Client: The target is a bacterial PIN domain-containing protein, possibly just one domain of it, with this sequence: MENACPPIVLDTKVLIAGACRHAGSLAYRVLMAVLDGQIQLMLTEGIVAEYADVLGRLPVRKLTGLTAKQNADLILDLISLSHQTQLHFSWRPNLLDEANNKFIEAAIAATAIIVTYNVRDFSHLDLVKHGWDVMTPLEFTTLYDVEN

The starting binder is this nanobody: QVQLQESGGGLVQPGGSLRLSCAASGFTFSNYIMSWVRQAPGEGREWVSYIRRGGYFQYYADSVKGRFTIARDNVKNTLYLLMDSLKSDDTAVYYCARGSGRGRGRRRLDGLDVWGQGTQVTVSS

Computed backbone of the complex, before any changes:
């Protein structure tokens, strides 16, 4: 591996944790690396819709401290960075459980690592067979040199 | 017509504080990442901090983290740098710039397309 940081897919809970912006947070470090262009983020239309929905919920806005306008700015920035990486908004494999598989779908399409706190949610046999990896923010930042 | 104009520099003792301002005009300020860059005498330019549009994320060079705070007022089209616990090493001309580069060090300067004239900060006893 020639020191390239692989592209990632962010589980929504990791995005929320990063958007809280706590000093020392590894989710924040990963999110900042994405926004700074160091790490390639992969998005689909379904993932963007989930980000917009979940970030907009009142308990989540209270947690992150972001206004509705700031949430929109964050999402537009993420879309802009992913637009540079050739998003596959219309590509959808024939998956039976869309709500549980949207991150797997993006990871397969882009040869990406799923970054999540719930590794077990993605430890189904299909992930292992295809050689994809699922990591916590700690595991990811331990294995890859994330600058910040 | 696109302009950035810094102000608020001056002479301060070590441990002191200063607030720099940068007035922006000729573009939609709220749509842009904004940076502070500094250049000490005889040195190259050093990226200091950026703030994303809407102000939701800020980032700092390790040399200033914990001591400097970047802020923006998108209504007044003004960028700020609040500098606390100033050291002699902070002596430099401070520039406001539009954009930000990727990565660390000199690469952060690559994305800066509009620059102000600079304001001098001198930290000396």

What is the site like?

Consultant: It is mostly helical, with hydrophobic target residues such as L31, M32, L35 and L74 alongside the acidic D36, D73 and D77. Numbering runs sequentially along each chain, with no antibody scheme. All structures and outcomes here come from computation rather than measurement.

Client: What does the binder substitution pair R52D+R102N, in CDR2 and CDR3, do?

Consultant: The modelled interface deteriorates. Losing positive charge may be unhelpful near an acidic site, but neither this mutant nor the starting design is placed reliably enough to tell. The starting design remains the template, the best design so far, on which each mutant is built.

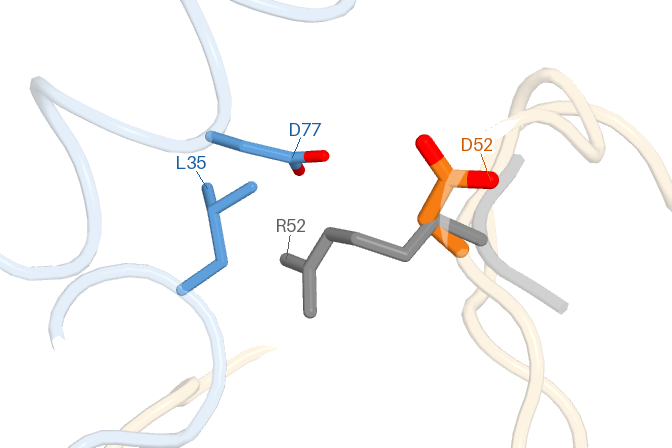
Binder R52D near target L35 and D77, with the old side chain gray, the new one orange and target residues blue. The close-ups each come from a single predicted structure, whose polar contacts are dashed; a bond that most other predictions lack is treated as absent in the text.

Client: And R52W by itself?

Consultant: It is predicted to be damaging. A bulky aromatic ring replaces a flexible cation, though there is no dependable pose to explain the cost.

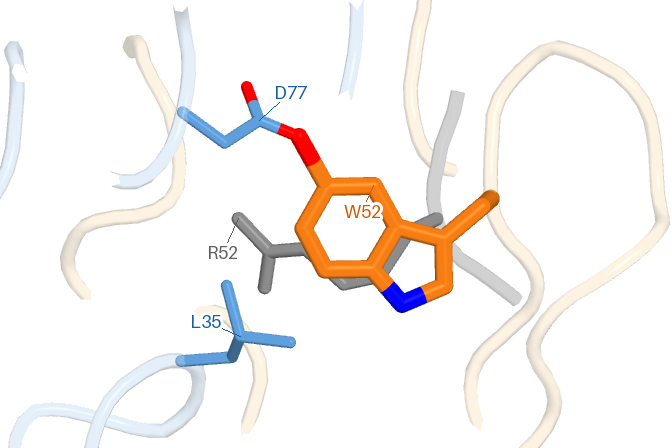
Binder R52W with target L35 and D77.

Client: What about F57D, also in CDR2?

Consultant: The interface deteriorates in the model. Trading a hydrophobic ring for a carboxylate could remove a surface suited to burial, but the contacts are uncertain.

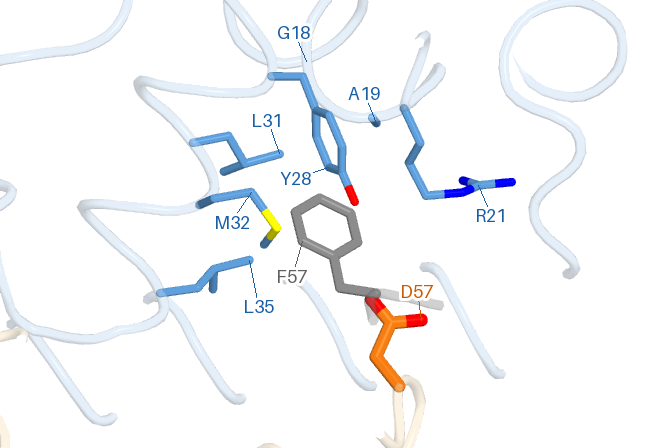
Binder F57D with target residues including R21, Y28, L31, M32 and L35.

Client: How does Y50K+G103T fare?

Consultant: The prediction is essentially unchanged, so the template stays. CDR2 swaps a ring for a positive charge and CDR3 loses a flexible glycine, yet the binder still finds no clear placement.

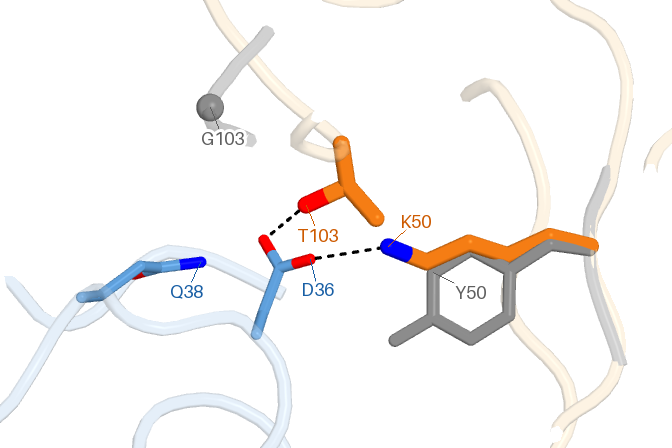
Binder Y50K+G103T near target D36 and Q38, with the old binder overlaid on the new pose.

Client: And I33R+R106P, in CDR1 and CDR3?

Consultant: Together they are predicted to be damaging. One puts a charge in place of a hydrophobic side chain, while the other removes a charge and restricts the backbone. Their effects cannot be separated here, and the pose remains unresolved.

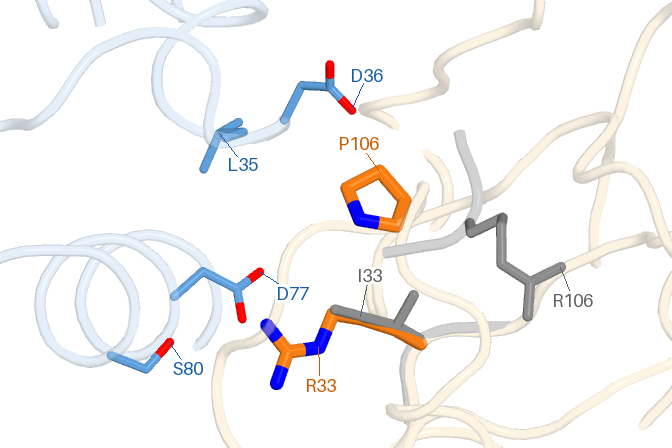
Binder I33R+R106P near target L35, D36, D77 and S80, with the old binder overlaid on the new pose.

Client: What happens with R52F+G55K in CDR2?

Consultant: The modelled interface deteriorates, again without trustworthy contacts. Net charge is preserved, which suggests that overall charge alone is not enough.

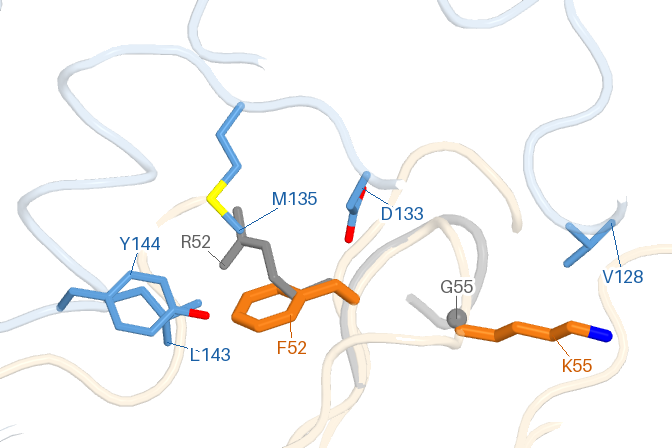
Binder R52F+G55K near target V128, D133, M135, L143 and Y144, with the old binder overlaid on the new pose.

Client: What about G105R+G111S in CDR3?

Consultant: The modelled interface improves, and this mutant becomes the template. There is now a credible pose, in which binder R105 forms a salt bridge with target E2, while binder S111 has no consistent partner. Replacing glycines may also limit the loop's flexibility, but neither substitution can take the credit alone.

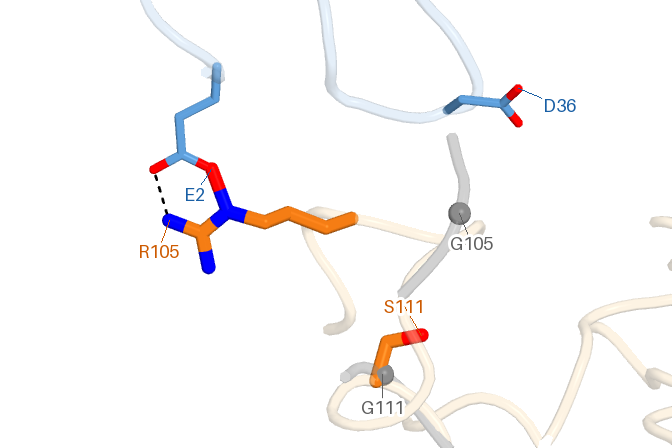
Binder G105R+G111S near target E2 and D36, with the old binder overlaid on the new pose.

Client: And R106P alone on that template?

Consultant: It is predicted to be advantageous and is carried forward. Binder R106 rests against target D36 and shares a backbone-to-backbone hydrogen bond with it; proline keeps only the packing. Elsewhere, binder R52 gains packing against target D77, and binder K65 a hydrogen bond to the backbone of target N148.

Proline may hold CDR3 in a shape that helps the rest of the binder settle. Its earlier appearance involves both I33R and a different template, and either could account for the contrast.

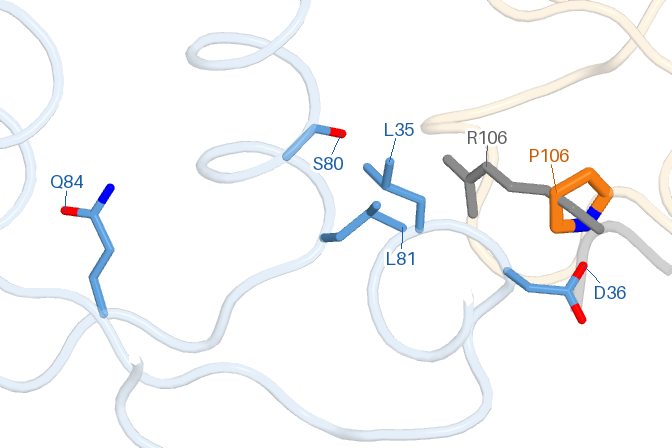
Binder R106P with target L35, D36, S80, L81 and Q84.

Client: What does Y56V do in CDR2?

Consultant: It improves the modelled interface, giving a new template. The tyrosine lies against target Q70, D73 and L74, with a hydrogen bond to D77 and another from its backbone to R21. The smaller valine gives up those bonds and nestles against target R21, L66 and Q70.

Binder F57 now reaches target L74, and binder Y59 gains contact with target L35 and a hydrogen bond to the M32 backbone. Binder P106 and R107 lose their packing against target D36, and R107 its salt bridge to target E147. A closer fit of CDR2 on the hydrophobic patch plausibly outweighs those losses.

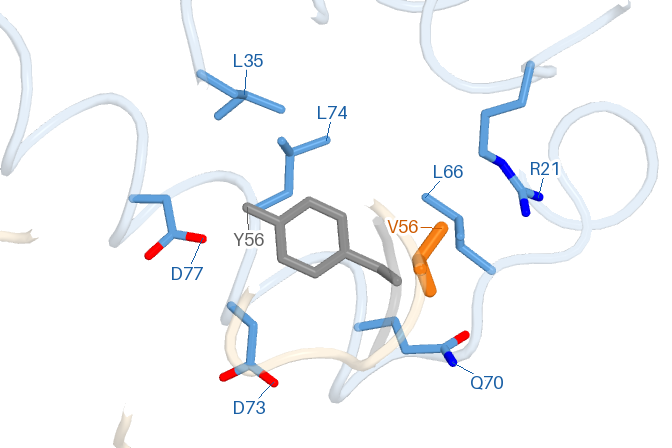
Binder Y56V with target residues including R21, L66, Q70, D73, L74 and D77.

Client: How about G103A in CDR3?

Consultant: It is predicted to be tolerated, with no gain, and is not kept. Glycine and alanine both merely graze target L81, so the added methyl has little to do. Binder R102 loses its backbone hydrogen bond to target S80 at no evident cost.

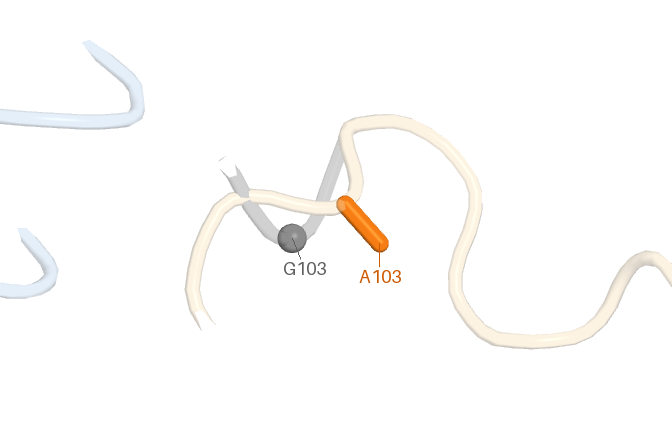
Binder G103A, with no target residue near enough to be drawn.

Client: And R52Y+F57L in CDR2?

Consultant: The modelled interface deteriorates sharply, and the mutant has no reliable pose. In the template, binder R52 forms a salt bridge with target D77, leans on L35 and hydrogen-bonds to its backbone. Binder F57 sits among target R21, Y28, L31, M32, L35 and L74. Tyrosine cannot supply the charge, and leucine offers less surface than the ring, so either loss could be responsible.

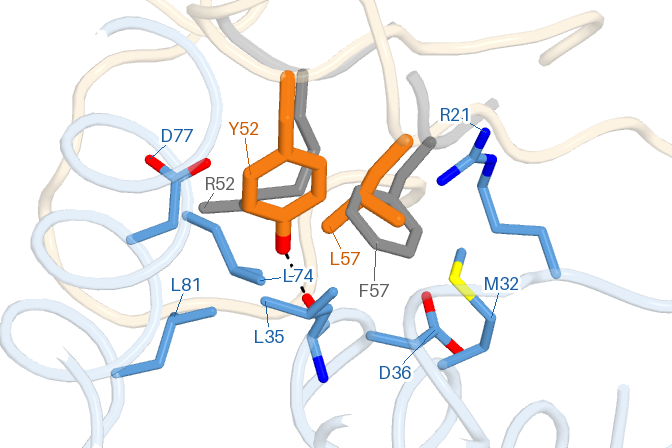
Binder R52Y+F57L with target residues including R21, M32, L35, L74 and D77.

Client: What comes of G103D+R104H in CDR3?

Consultant: The predicted outcome is about level, and the template stands. Binder D103 only brushes target S80, much as the glycine brushes L81. Binder R104 hydrogen-bonds to the target S80 backbone and contacts L81, whereas histidine makes no lasting contact, and the R102 backbone bond to S80 also goes. In possible compensation, binder P106 and R107 return to target D36, and R107 regains its salt bridge with target E147.

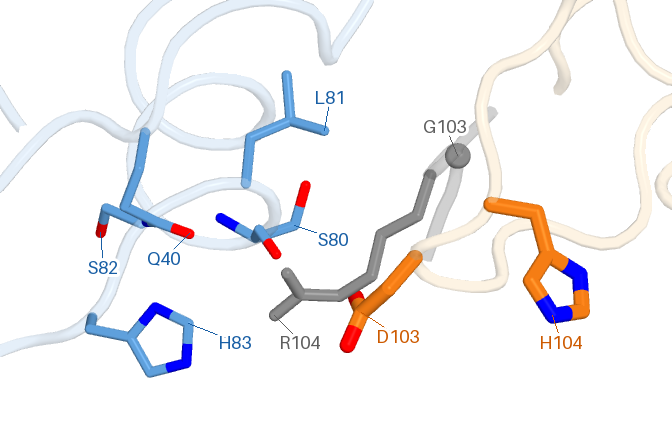
Binder G103D+R104H with target Q40, S80, L81, S82 and H83.

Client: And R52Y+F57Y?

Consultant: That pair is predicted to be severely damaging, and the binder's placement becomes uncertain. Keeping a ring at binder position 57 is therefore not enough in this combination. The shared R52Y, which removes the charge paired with target D77, may explain both mutants. It is never tried alone, however, and a new hydroxyl among target L31, M32 and L35 could also be costly.

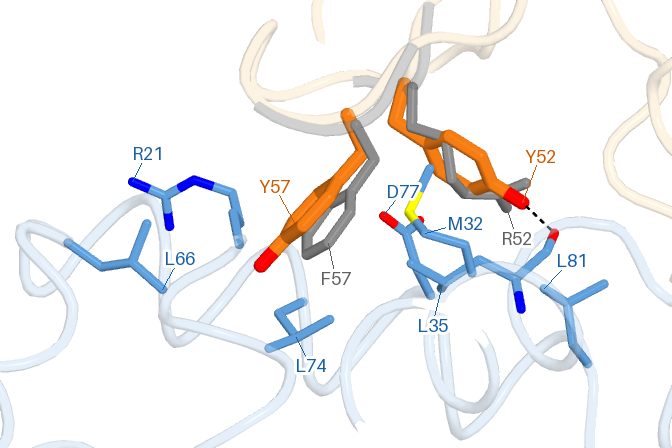
Binder R52Y+F57Y with target residues including R21, M32, L35, L74 and D77.

Client: What does reversing a CDR3 charge with R102D do?

Consultant: The modelled interface holds steady, and the template is retained. The arginine's packing against target S80 and its bond to that residue's backbone disappear, but the hydrogen bond from the binder's own backbone to S80 survives. The side chain seems to contribute little.

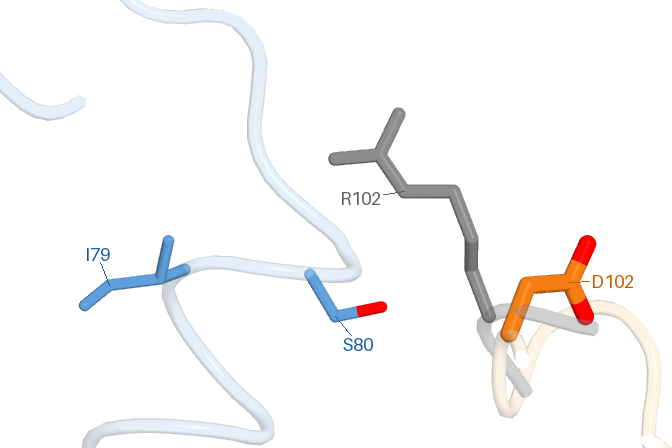
Binder R102D with target I79 and S80.

Client: How does Y59A in CDR2 fare?

Consultant: It is predicted to be tolerated, though it is not adopted. The tyrosine covers target M32, L35 and D36 and hydrogen-bonds to the M32 backbone, while alanine scarcely reaches M32 and D36. Binder P106 and R107 regain contact with target D36, which may offset the loss. A well-connected residue is not necessarily an essential one.

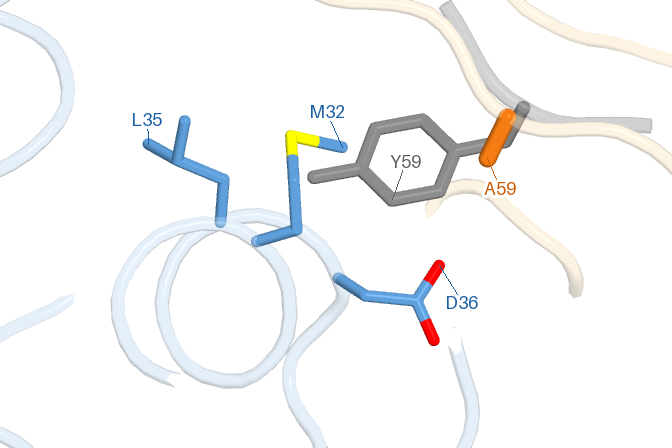
Binder Y59A with target M32, L35 and D36.

Client: What about V56Y+R105G, which restores the starting residues at those positions?

Consultant: The predicted damage is large. Binder Y56 touches the valine's partners, target R21, L66 and Q70, and adds L74 and a hydrogen bond to D77. Yet the pose shifts, binder R102 loses its backbone bond to target S80, and binder R104 lets go of S80 and L81.

Neither arginine nor glycine at binder position 105 has a stable target contact here, so any effect there is probably indirect, perhaps through loop flexibility. The result fits the earlier preference for valine, but each substitution's share is unknown.

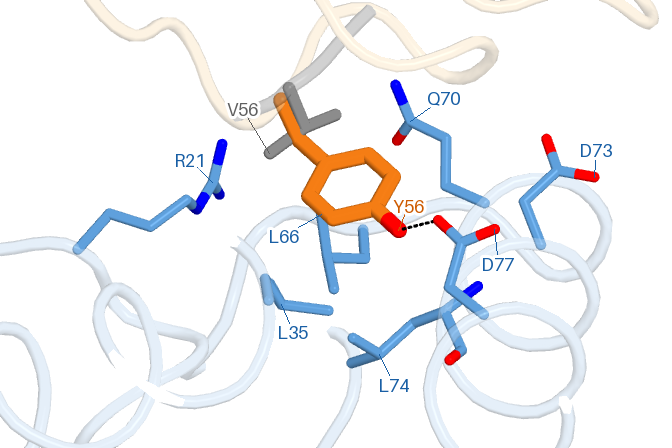
Binder V56Y with target residues including R21, L66, Q70, L74 and D77.

Client: And Y50W in CDR2?

Consultant: The modelled interface is much the same, so the template stays. Tryptophan preserves the tyrosine's hydrogen bond to target D36 and adds packing against M32, L35 and D36. Binder R52 gains contact with target L81, and binder R53 with target L76 and D77. However, binder Y59 loses its bond to target M32 and its contact with L35, so the two rings may be competing for one surface.

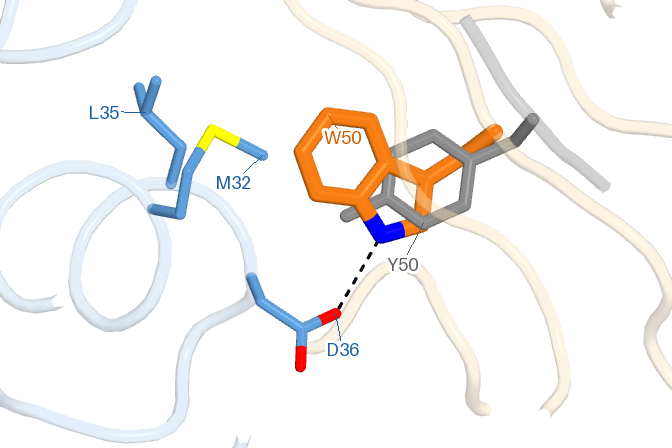
Binder Y50W with target M32, L35 and D36.

Client: Which design is best overall?

Consultant: The one carrying Y56V+G105R+R106P+G111S. Its modelled interface improves greatly on the start and is predicted with moderate confidence. Its sequence is: QVQLQESGGGLVQPGGSLRLSCAASGFTFSNYIMSWVRQAPGEGREWVSYIRRGGVFQYYADSVKGRFTIARDNVKNTLYLLMDSLKSDDTAVYYCARGSGRGRRPRRLDSLDVWGQGTQVTVSS

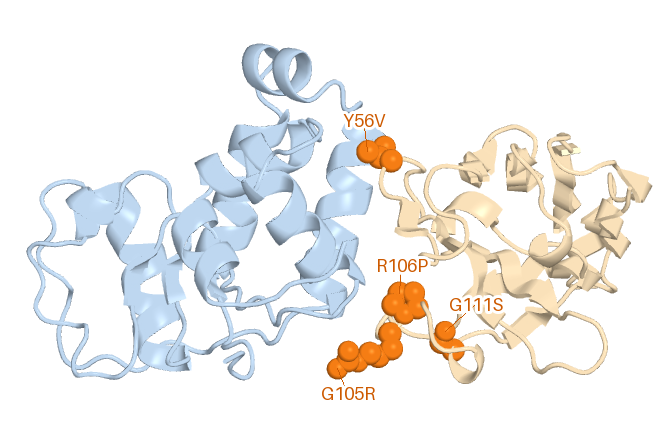
The whole final complex, with the target pale blue, the binder pale orange and side chains that differ from the start as orange spheres.

Client: So what does this target want from a binder?

Consultant: The predictions favor a CDR2 that combines hydrophobic packing with well-placed positive charge. Binder F57 supplies a nonpolar ring for the patch around target L31, M32, L35 and L74, with compact V56 preferred to tyrosine beside it. Binder R52 and R53 pair with target D77, and an aromatic hydrogen-bond donor at binder position 50 meets target D36.

In CDR3, they favor P106 and the combination of R105 with S111, possibly for loop shape. Binder R107 forms a salt bridge with target D36, while binder R102 and R104 reach the area around target S80. Binder positions 59 and 102 to 104 accept the substitutions tried without predicted benefit.

The predictions argue against replacing binder R52 or F57, and against returning tyrosine to position 56 together with glycine to 105.